Designing a minibinder against an FHL5-like LIM protein

A phenylalanine on a short strand, in the company of a leucine, a tyrosine and a second phenylalanine, marks this site on four and a half LIM domains protein 5-like, from the bird group Neognathae. Charged loops and a tyrosine-bearing helix lie around it. Every structure and every verdict on binding here comes from computation, not experiment.

The target sequence: MENPTRMTSNRTDCHYCLQSLRGRKYALREENTYCVACYDSLFANPCEECKQPIECDSKDLAYKGRHWHEGCFKCAKCSRSLVEKPFAAKDELLLCTECYSDEYSSKCFHCQKTIMP

The starting binder, 67 residues long: GNPIRNISVTLEMEDPDGNPIFGPVMAARRRDGSDDEKYLKKLKKRIRKEMKAFIKKIKKKKKKKKQ

Predicted starting complex, target first:
């Protein structure tokens, strides 16, 4: 006899170290729960800018499978923050609207449209 | 407490020459459900407004090159 609800709906133990998560911050991954320490050790994404892991307690800004710390999400040309701002992206370079607008008026955009998979 | 969950959302649009541009990447926190949908709708509306302003600025610079 199956249970129509999820069979893990009431579990709050870390899936890796088995310590209780009751009343504590924890992370979810593929329907499993983890304490912060285990999650960071096992699964933290590396930041594209600084190459260090992004702890689950920190904001992980994600774009097309790449990840940044909040403080690392900045324009490649002027280094100003892109947090909560529109941006342009080509390959692995992020540009703020100001820098992109300046380059838009003076460069060929064919290379931006020809991207290898 | 609630689980820690990072959800990033943005919108992709094209500039006048067909190159992709993106709105702000906004992190959203998951809670018990329905309010997240209203929050995401509000974020998407804000993102679209900012992207339209960006495209307008690019169009202005393109017209200046025309002479």
């Amino acid at each position: 006899m199956e249970n129509p609800t999820r069979m893990t709906s009431n579990r709050t133990d870390c899936h890796y170290c088995l310590q209780s998560l009751r009343g504590r911050k924890y992370a979810l991954r593929e329907e499993n729960t983890y304490c912060v320490a285990c999650y960071d050790s096992l699964f933290a994404n590396p930041c594209e800018e600084c190459k260090q892991p992004i702890e689950c307690d920190s904001k992980d800004l994600a774009y097309k499978g790449r990840h940044w710390h909040e403080g690392c999400f900045k324009c490649a040309k002027c280094s100003r923050s892109l947090v909560e701002k529109p941006f342009a992206a080509k390959d692995e370079l992020l540009l703020c609207t100001e820098c992109y607008s300046d380059e838009y008026s003076s460069k060929c955009f064919h290379c931006q449209k020809t991207i290898m998979p | 407490g609630n689980p820690i969950r990072n959800i990033s959302v943005t919108l992709e649009m094209e500039d006048p020459d067909g190159n992709p541009i993106f709105g702000p990447v906004m992190a959203a926190r998951r809670r018990d459900g329905s309010d997240d949908e209203k929050y995401l709708k509000k974020l998407k509306k804000r993102i679209r407004k900012e992207m339209k302003a960006f495209i307008k600025k690019i169009k202005k610079k393109k017209k200046k090159k025309k002479q």

At the start, the binder's N-terminal loop lies along target Y26, its second strand runs beside target F87, and its helix reaches target Y100 and Y104. Each round makes replacements in the binder's parent sequence, the best design so far, and is compared with it.

1. What happens with I4->L in the N-terminal loop and V25->Y in the second strand? The variant scores level with the parent sequence, which stays. L4 keeps the backbone hydrogen bond to target Y26 and adds one to target L28, while Y25 holds target L61 but gives up target F73 and F87. The two effects may cancel.

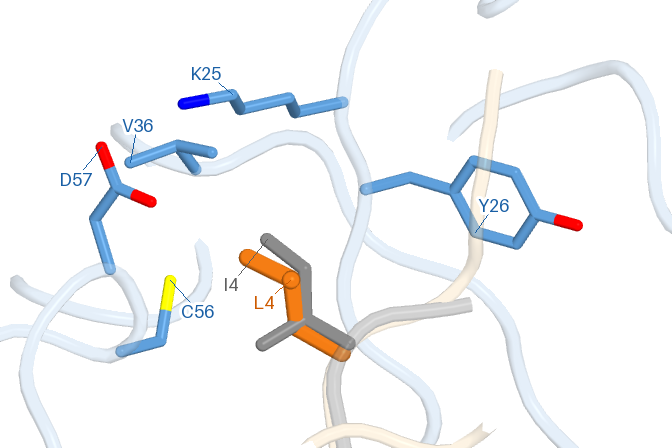
I4->L near target K25, Y26, C56 and D57, with the old side chain in gray, the new one in orange and target residues in blue. In every panel, a dashed line is a polar contact in that particular model; some don't hold up in repeat predictions, and the text doesn't count them.

2. How does the binder fare with D15->E, P24->R, I58->T and K65->L, spread over both strands and the helix? It is less likely to bind, by the model. In the parent sequence, D15 hydrogen-bonds to target Y100, P24 meets target E84 and K85, and I58 and K65 touch target Y104 and S105 respectively. The variant cannot be placed reliably, so no single replacement can be blamed.

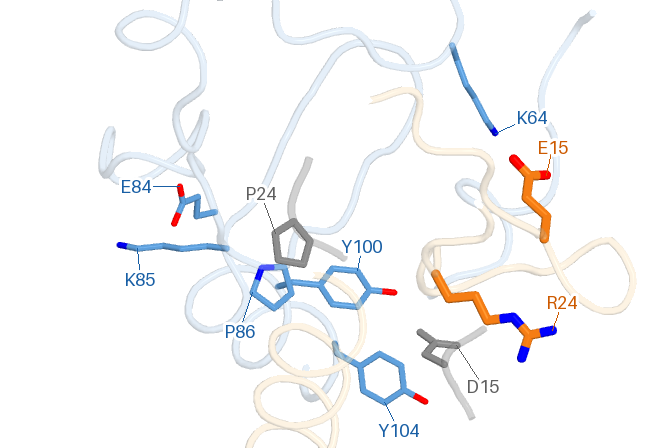
P24->R and D15->E, laid onto the earlier design's pose, with target E84, K85, P86, Y100 and Y104.

3. What does E50->Y do in the helix? It is predicted to be damaging. E50 only grazes target P86, and the tyrosine variant has no dependable placement. A rigid ring may be too bulky here, though there are no new contacts to confirm it.

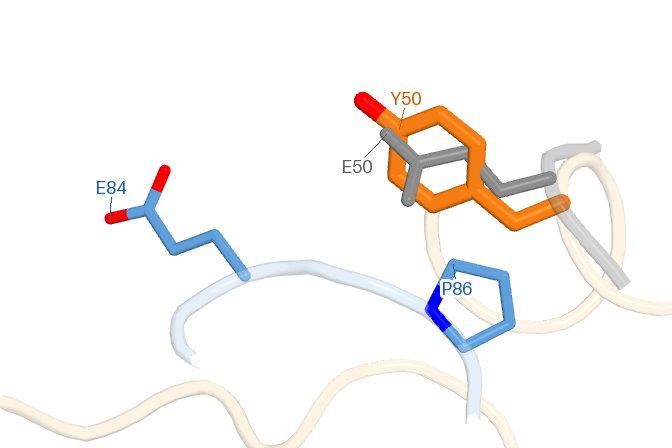
E50->Y beside target E84 and P86.

4. What comes of P24->I in the second strand and K66->Q near the helix's end? A predicted gain, and the pair is carried forward. P24 lies against target E84 and K85, whereas I24 reaches the rings of target F73 and F87, which binder V25 leaves. Isoleucine suits both a strand and an aromatic surface. Position 66 makes no lasting contact either way, so I24 is the likelier cause, though it is not tested alone.

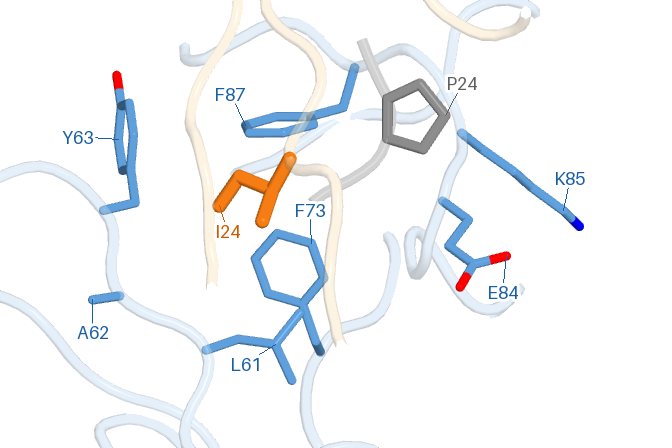
P24->I among target L61, Y63, F73, E84, K85 and F87.

5. What about P3->L in the N-terminal loop? It scores above the parent sequence and is kept. L3 retains proline's contacts with target Y26 and L28 and adds target A27, probably because leucine reaches further and frees the backbone. The binder resettles: its N2 gains a backbone hydrogen bond to target Y26, while its D15 and D17 let go of target Y100 and Y104. In this arrangement, binder V25 is back on target F73 and F87.

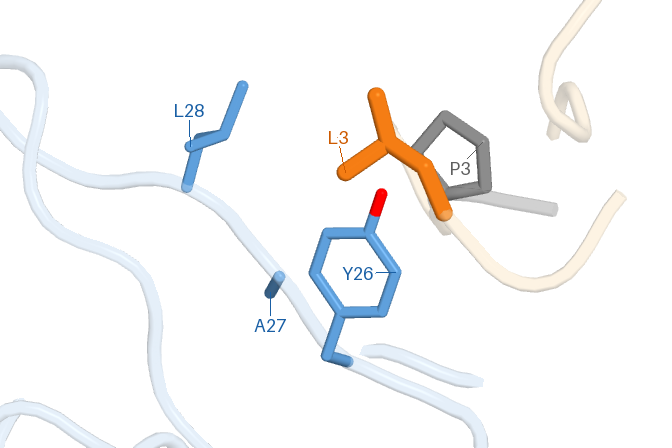
P3->L against target Y26, A27 and L28.

6. Where do N2->Q in the loop, with I24->P and M26->S in the second strand, lead? To a predicted loss. Q2 hydrogen-bonds to the backbone of target R24 and Y26 but lacks the close packing of N2. P24 keeps target E84 while dropping target K85 and P86, and S26 adds a hydrogen bond to target E84. Proline may disturb the strand, consistent with round 4.

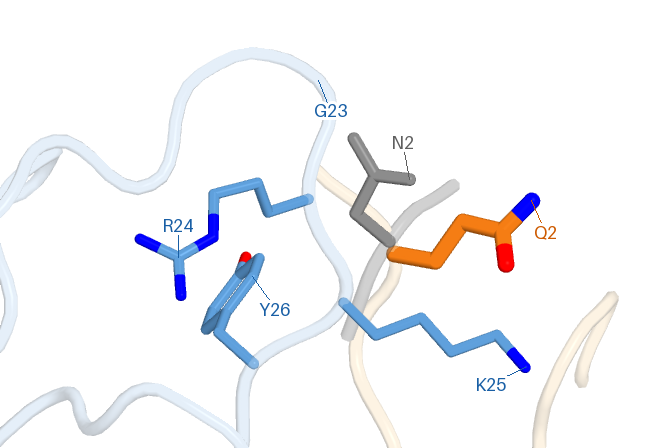
N2->Q beside target G23, R24, K25 and Y26.

7. How do S8->E and R29->N, one in each strand, compare? They score below the parent sequence. E8 still touches target A62 but lacks serine's hydrogen bond to its backbone. R29 forms a salt bridge with target D57, which the shorter, neutral N29 hardly reaches. Either missing link could matter.

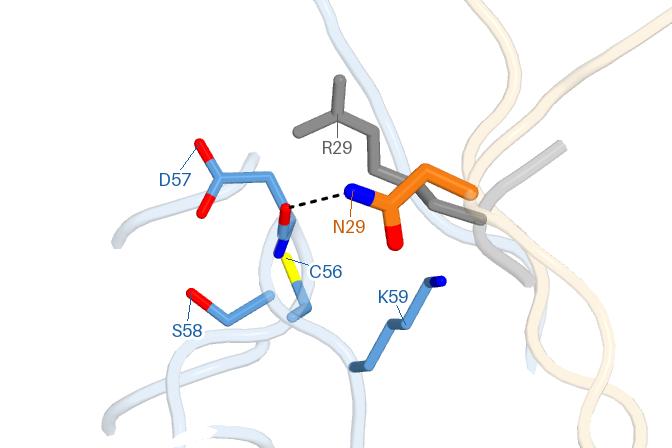
R29->N near target C56, D57, S58 and K59.

8. What follows from E12->V in the first strand and F54->I in the helix? A large predicted loss. E12 hydrogen-bonds to target Y63 and pairs with target K64, and F54 rests against target P86 and T97. The variant's position is too uncertain to read contacts from, but valine can supply neither of those polar side-chain links.

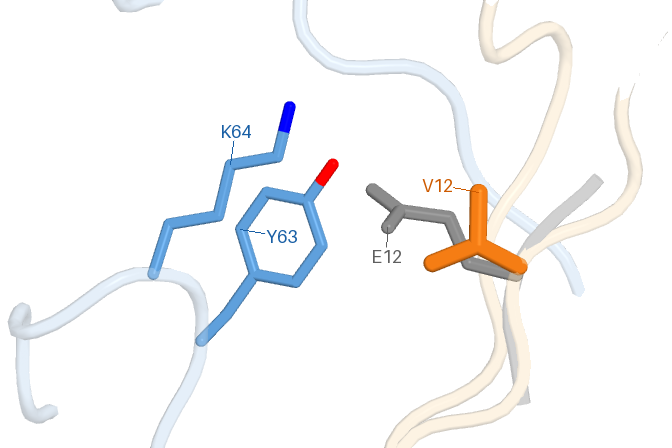
E12->V near target Y63 and K64.

9. How does the model treat L3->M in the loop with V25->L in the second strand? It finds the variant less likely to bind. M3 keeps target Y26 and L28 but misses target A27. V25 sits among target L61, Y63, F73 and F87, while L25 has no consistent partner as the binder moves. Both replacements remain hydrophobic, which suggests that shape matters too.

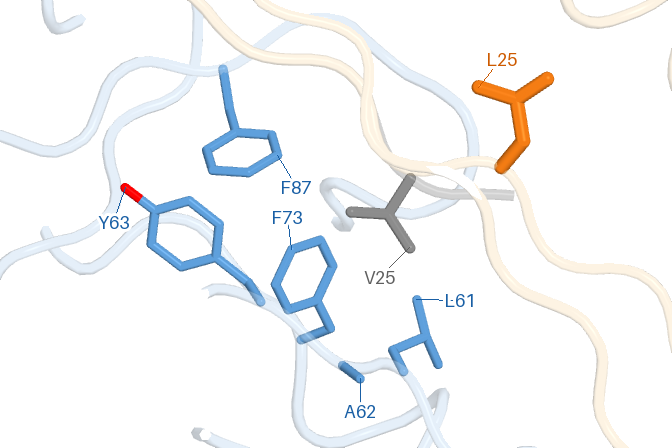
V25->L with target L61, Y63, F73 and F87.

10. What is the effect of N2->W in the loop and G23->Y in the second strand? The pair is predicted to be severely damaging. W2 keeps the backbone hydrogen bond to target Y26 and touches target K25. G23 pairs its backbone with target F87, but Y23 only brushes that residue. A ring may not fit where glycine lets the strands meet, although the pair cannot be separated.

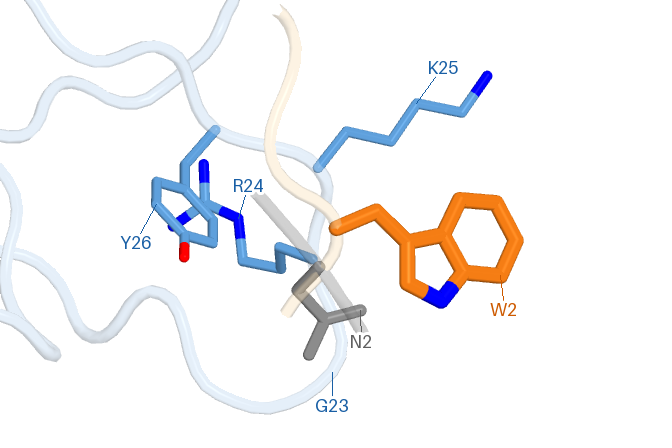
N2->W beside target G23, R24, K25 and Y26.

11. What if L3->F in the loop joins F22->Y and I24->W in the second strand? The variant scores far below the parent sequence. F3 misses target A27, and binder I4 loses its backbone bond to target Y26. Y22 leaves target A88, T97 and Y100 for target Y63, K64 and F87, while W24 moves onto target L61, F73 and F87. These plausible new contacts may come at the cost of the loop's grip.

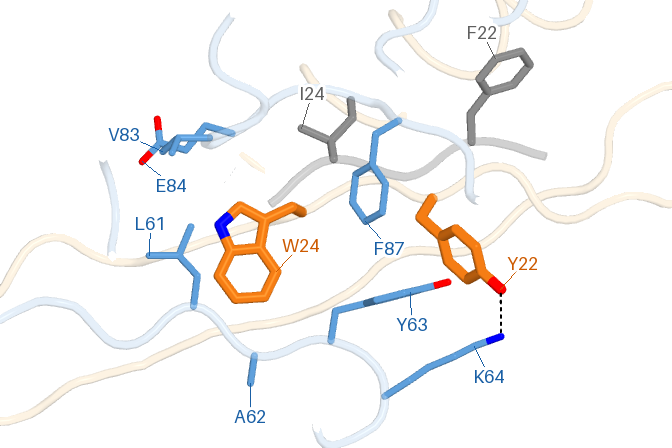
F22->Y and I24->W with target L61, Y63, K64, E84 and F87.

12. How does I4->F fare in the loop? By the model, it makes the design less likely to bind. I4 fits against target K25 and D57 and bonds to the backbone of target Y26. F4 holds none of these, and binder N2 also loses its backbone bond to target Y26. With leucine tolerated in round 1, this spot seems to suit an aliphatic side chain better than a ring.

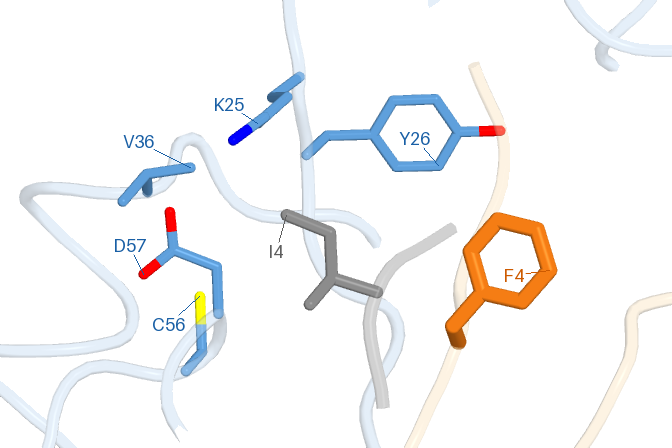
I4->F near target K25, Y26, V36, C56 and D57.

13. And N2->Y in the loop with I24->D in the second strand? These are predicted to be tolerated, leaving the parent sequence in place. Y2 lies along target G23, R24 and K25 and keeps the backbone bond to target Y26. D24 leaves target P86, touches target F73 and F87, and hydrogen-bonds to the backbone of target E84 and K85. Those bonds may offset the cost of a charge beside aromatic rings.

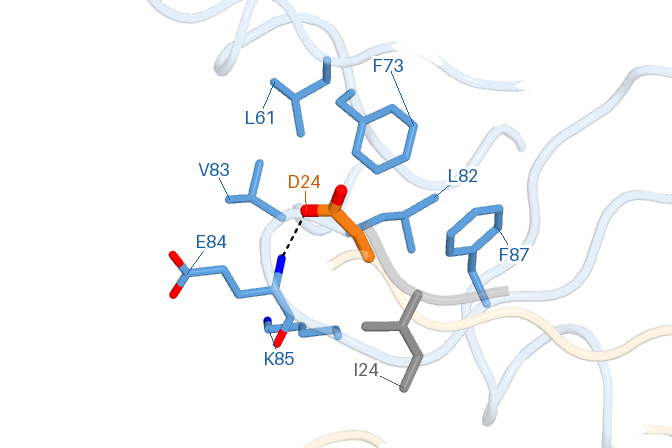
D24, from I24->D, among target L61, F73, E84, K85 and F87.

14. What results from L3->I in the loop with F22->Y and V25->W in the second strand? The predicted loss is large. I3 keeps target Y26 but not target A27 or L28. Y22 again swings from target T97 and Y100 toward target Y63 and K64, and W25 touches only target E84, leaving valine's hydrophobic patch. The thinner packing at positions 3 and 25 may explain it.

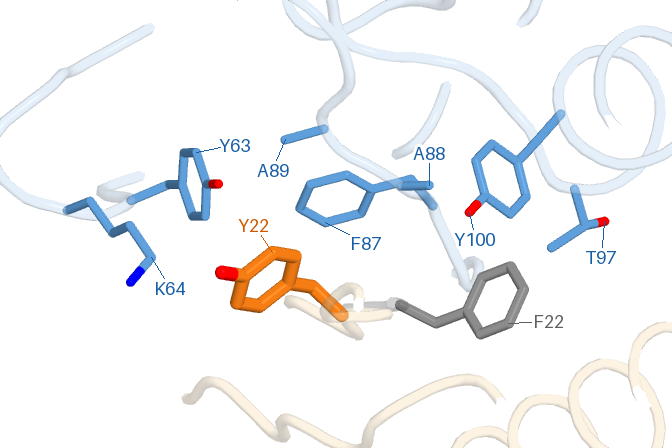
F22->Y with target Y63, K64, F87, T97 and Y100.

15. What do E12->K and V25->N do in the two strands? They score below the parent sequence. K12 loses the glutamate's links to target Y63 and K64, as might be expected when a salt bridge becomes a pair of like charges. Polar N25 leaves target L61, Y63, F73 and F87 and only skims target E84. Both probably contribute.

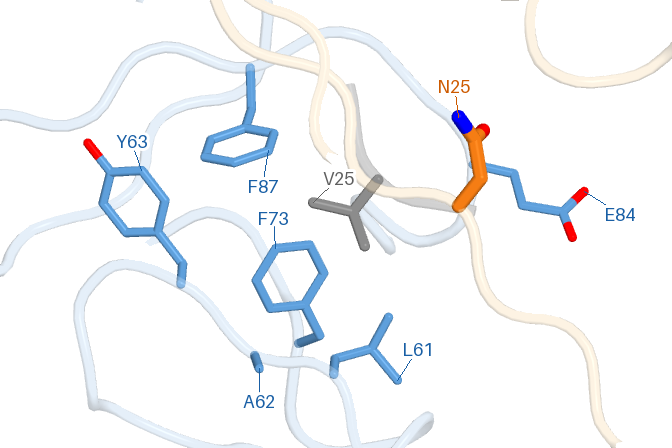
V25->N with target L61, Y63, F73, E84 and F87.

16. How about M26->T in the second strand, with L43->K and E50->M in the helix? The set is predicted to be advantageous and becomes the parent sequence. As the binder repositions, T26 meets target L61 where M26 met target E84. The helix positions, previously idle, both engage: K43 forms a salt bridge with target E84, despite nearby target K59, and M50 rests on target K85 and P86. Flexible methionine may fit where tyrosine did not, but the credit is shared.

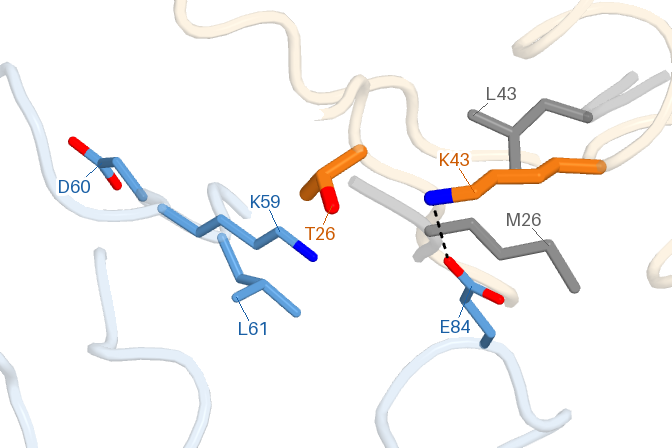
M26->T and L43->K, with the old binder laid onto the new pose, near target K59, D60, L61 and E84.

17. What happens on making F22->T in the second strand and K61->L in the helix? The variant is more likely to bind, by the model, and both are retained. T22 preserves the contacts with target Y63 and F87, including the backbone bond to the latter, so a ring seems unnecessary. L61 trades hydrogen bonds to target S101 for packing against target S101 and Y104, and binder K62 also meets target Y104. A snugger helix may be the reason.

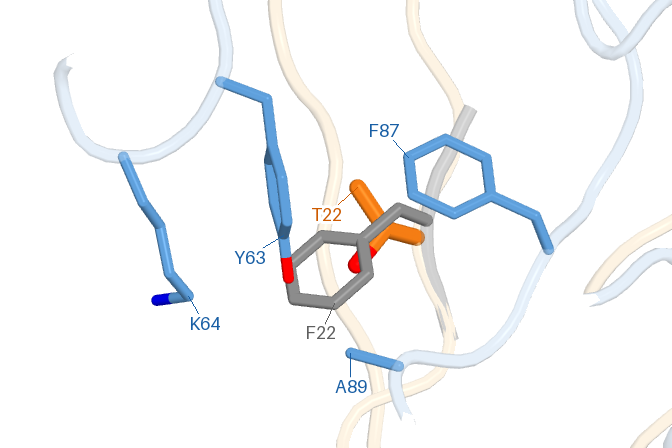
F22->T beside target Y63, K64, F87 and A89.

18. Where does A28->I in the second strand, with I47->L, F54->E and K65->R in the helix, leave the design? It scores above the parent sequence and replaces it. I28 reaches target S58 and K59, which alanine does not, and L47 keeps target E84 and K85. E54 exchanges target Y100 for target P86 and hydrogen-bonds to target T97, although target E98 is close. R65 lies against target Y104 and keeps a backbone bond to target S105, but gives up target K107 and F109. No one replacement can be credited.

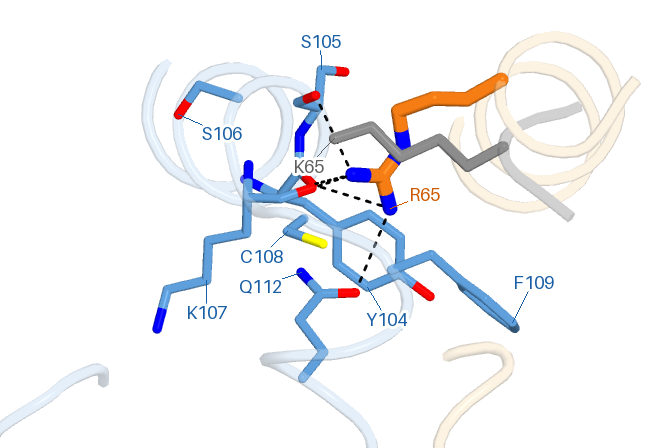
K65->R near target Y104, S105, K107 and F109.

19. What do T22->V in the second strand and K60->R in the helix bring? No predicted change, so the parent sequence stands. V22 makes the same contacts as threonine with target Y63 and F87, suggesting that the hydroxyl matters little. Neither K60 nor R60 engages the target.

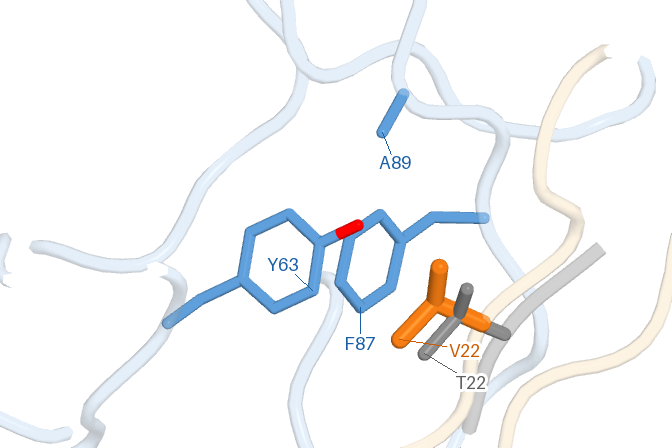
T22->V beside target Y63, F87 and A89.

The best design is the one from round 18, carrying the replacements of rounds 4, 5, 16, 17 and 18. It scores far above the start, and its interface is predicted with confidence.

Its sequence: GNLIRNISVTLEMEDPDGNPITGIVTAIRRRDGSDDEKYLKKKKKRLRKMMKAEIKKIKKLKKKRQQ

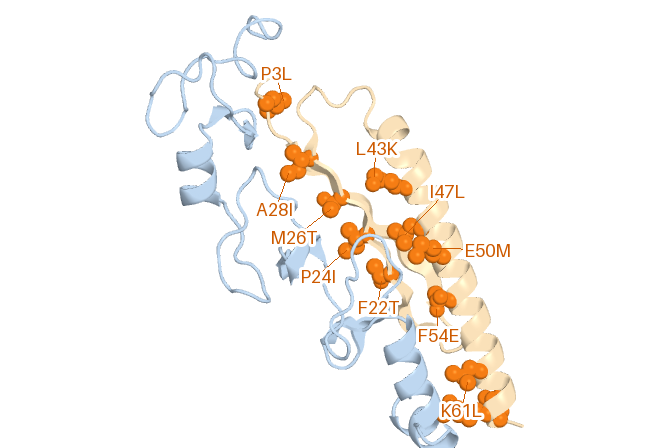
The whole final complex, with the target in pale blue, the binder in pale orange and side chains that differ from the start as orange spheres.

What does this target want from a binder? At the N-terminal loop, the predictions favor backbone pairing with target Y26, leucine at binder position 3 to cover target Y26, A27 and L28, and an aliphatic residue at position 4. These are the clearest lessons, since P3->L and I4->F are each tested alone.

Along the second strand, they favor backbone pairing with target F87 and compact, branched side chains: threonine or valine at position 22, isoleucine at 24 against target L61, Y63, F73 and F87, and T26 and I28 toward target K59. Position 24 has some latitude, since aspartate is tolerated alongside N2->Y.

Around that core, the favored design sets binder R30 against target D57 and binder K43 against target E84, with aliphatic L47 and M50 over target K85 and P86. Binder E54 hydrogen-bonds to target T97, and binder D15 and D17 to target Y100 and Y104, while binder I58, K62 and R65 rest against those two tyrosines.

The predictions argue against proline at binder position 3, phenylalanine at 4 and tyrosine at 50. On weaker evidence from combined replacements, they also disfavor proline at 24, tyrosine at 22 or 23, and leucine, tryptophan or asparagine at 25.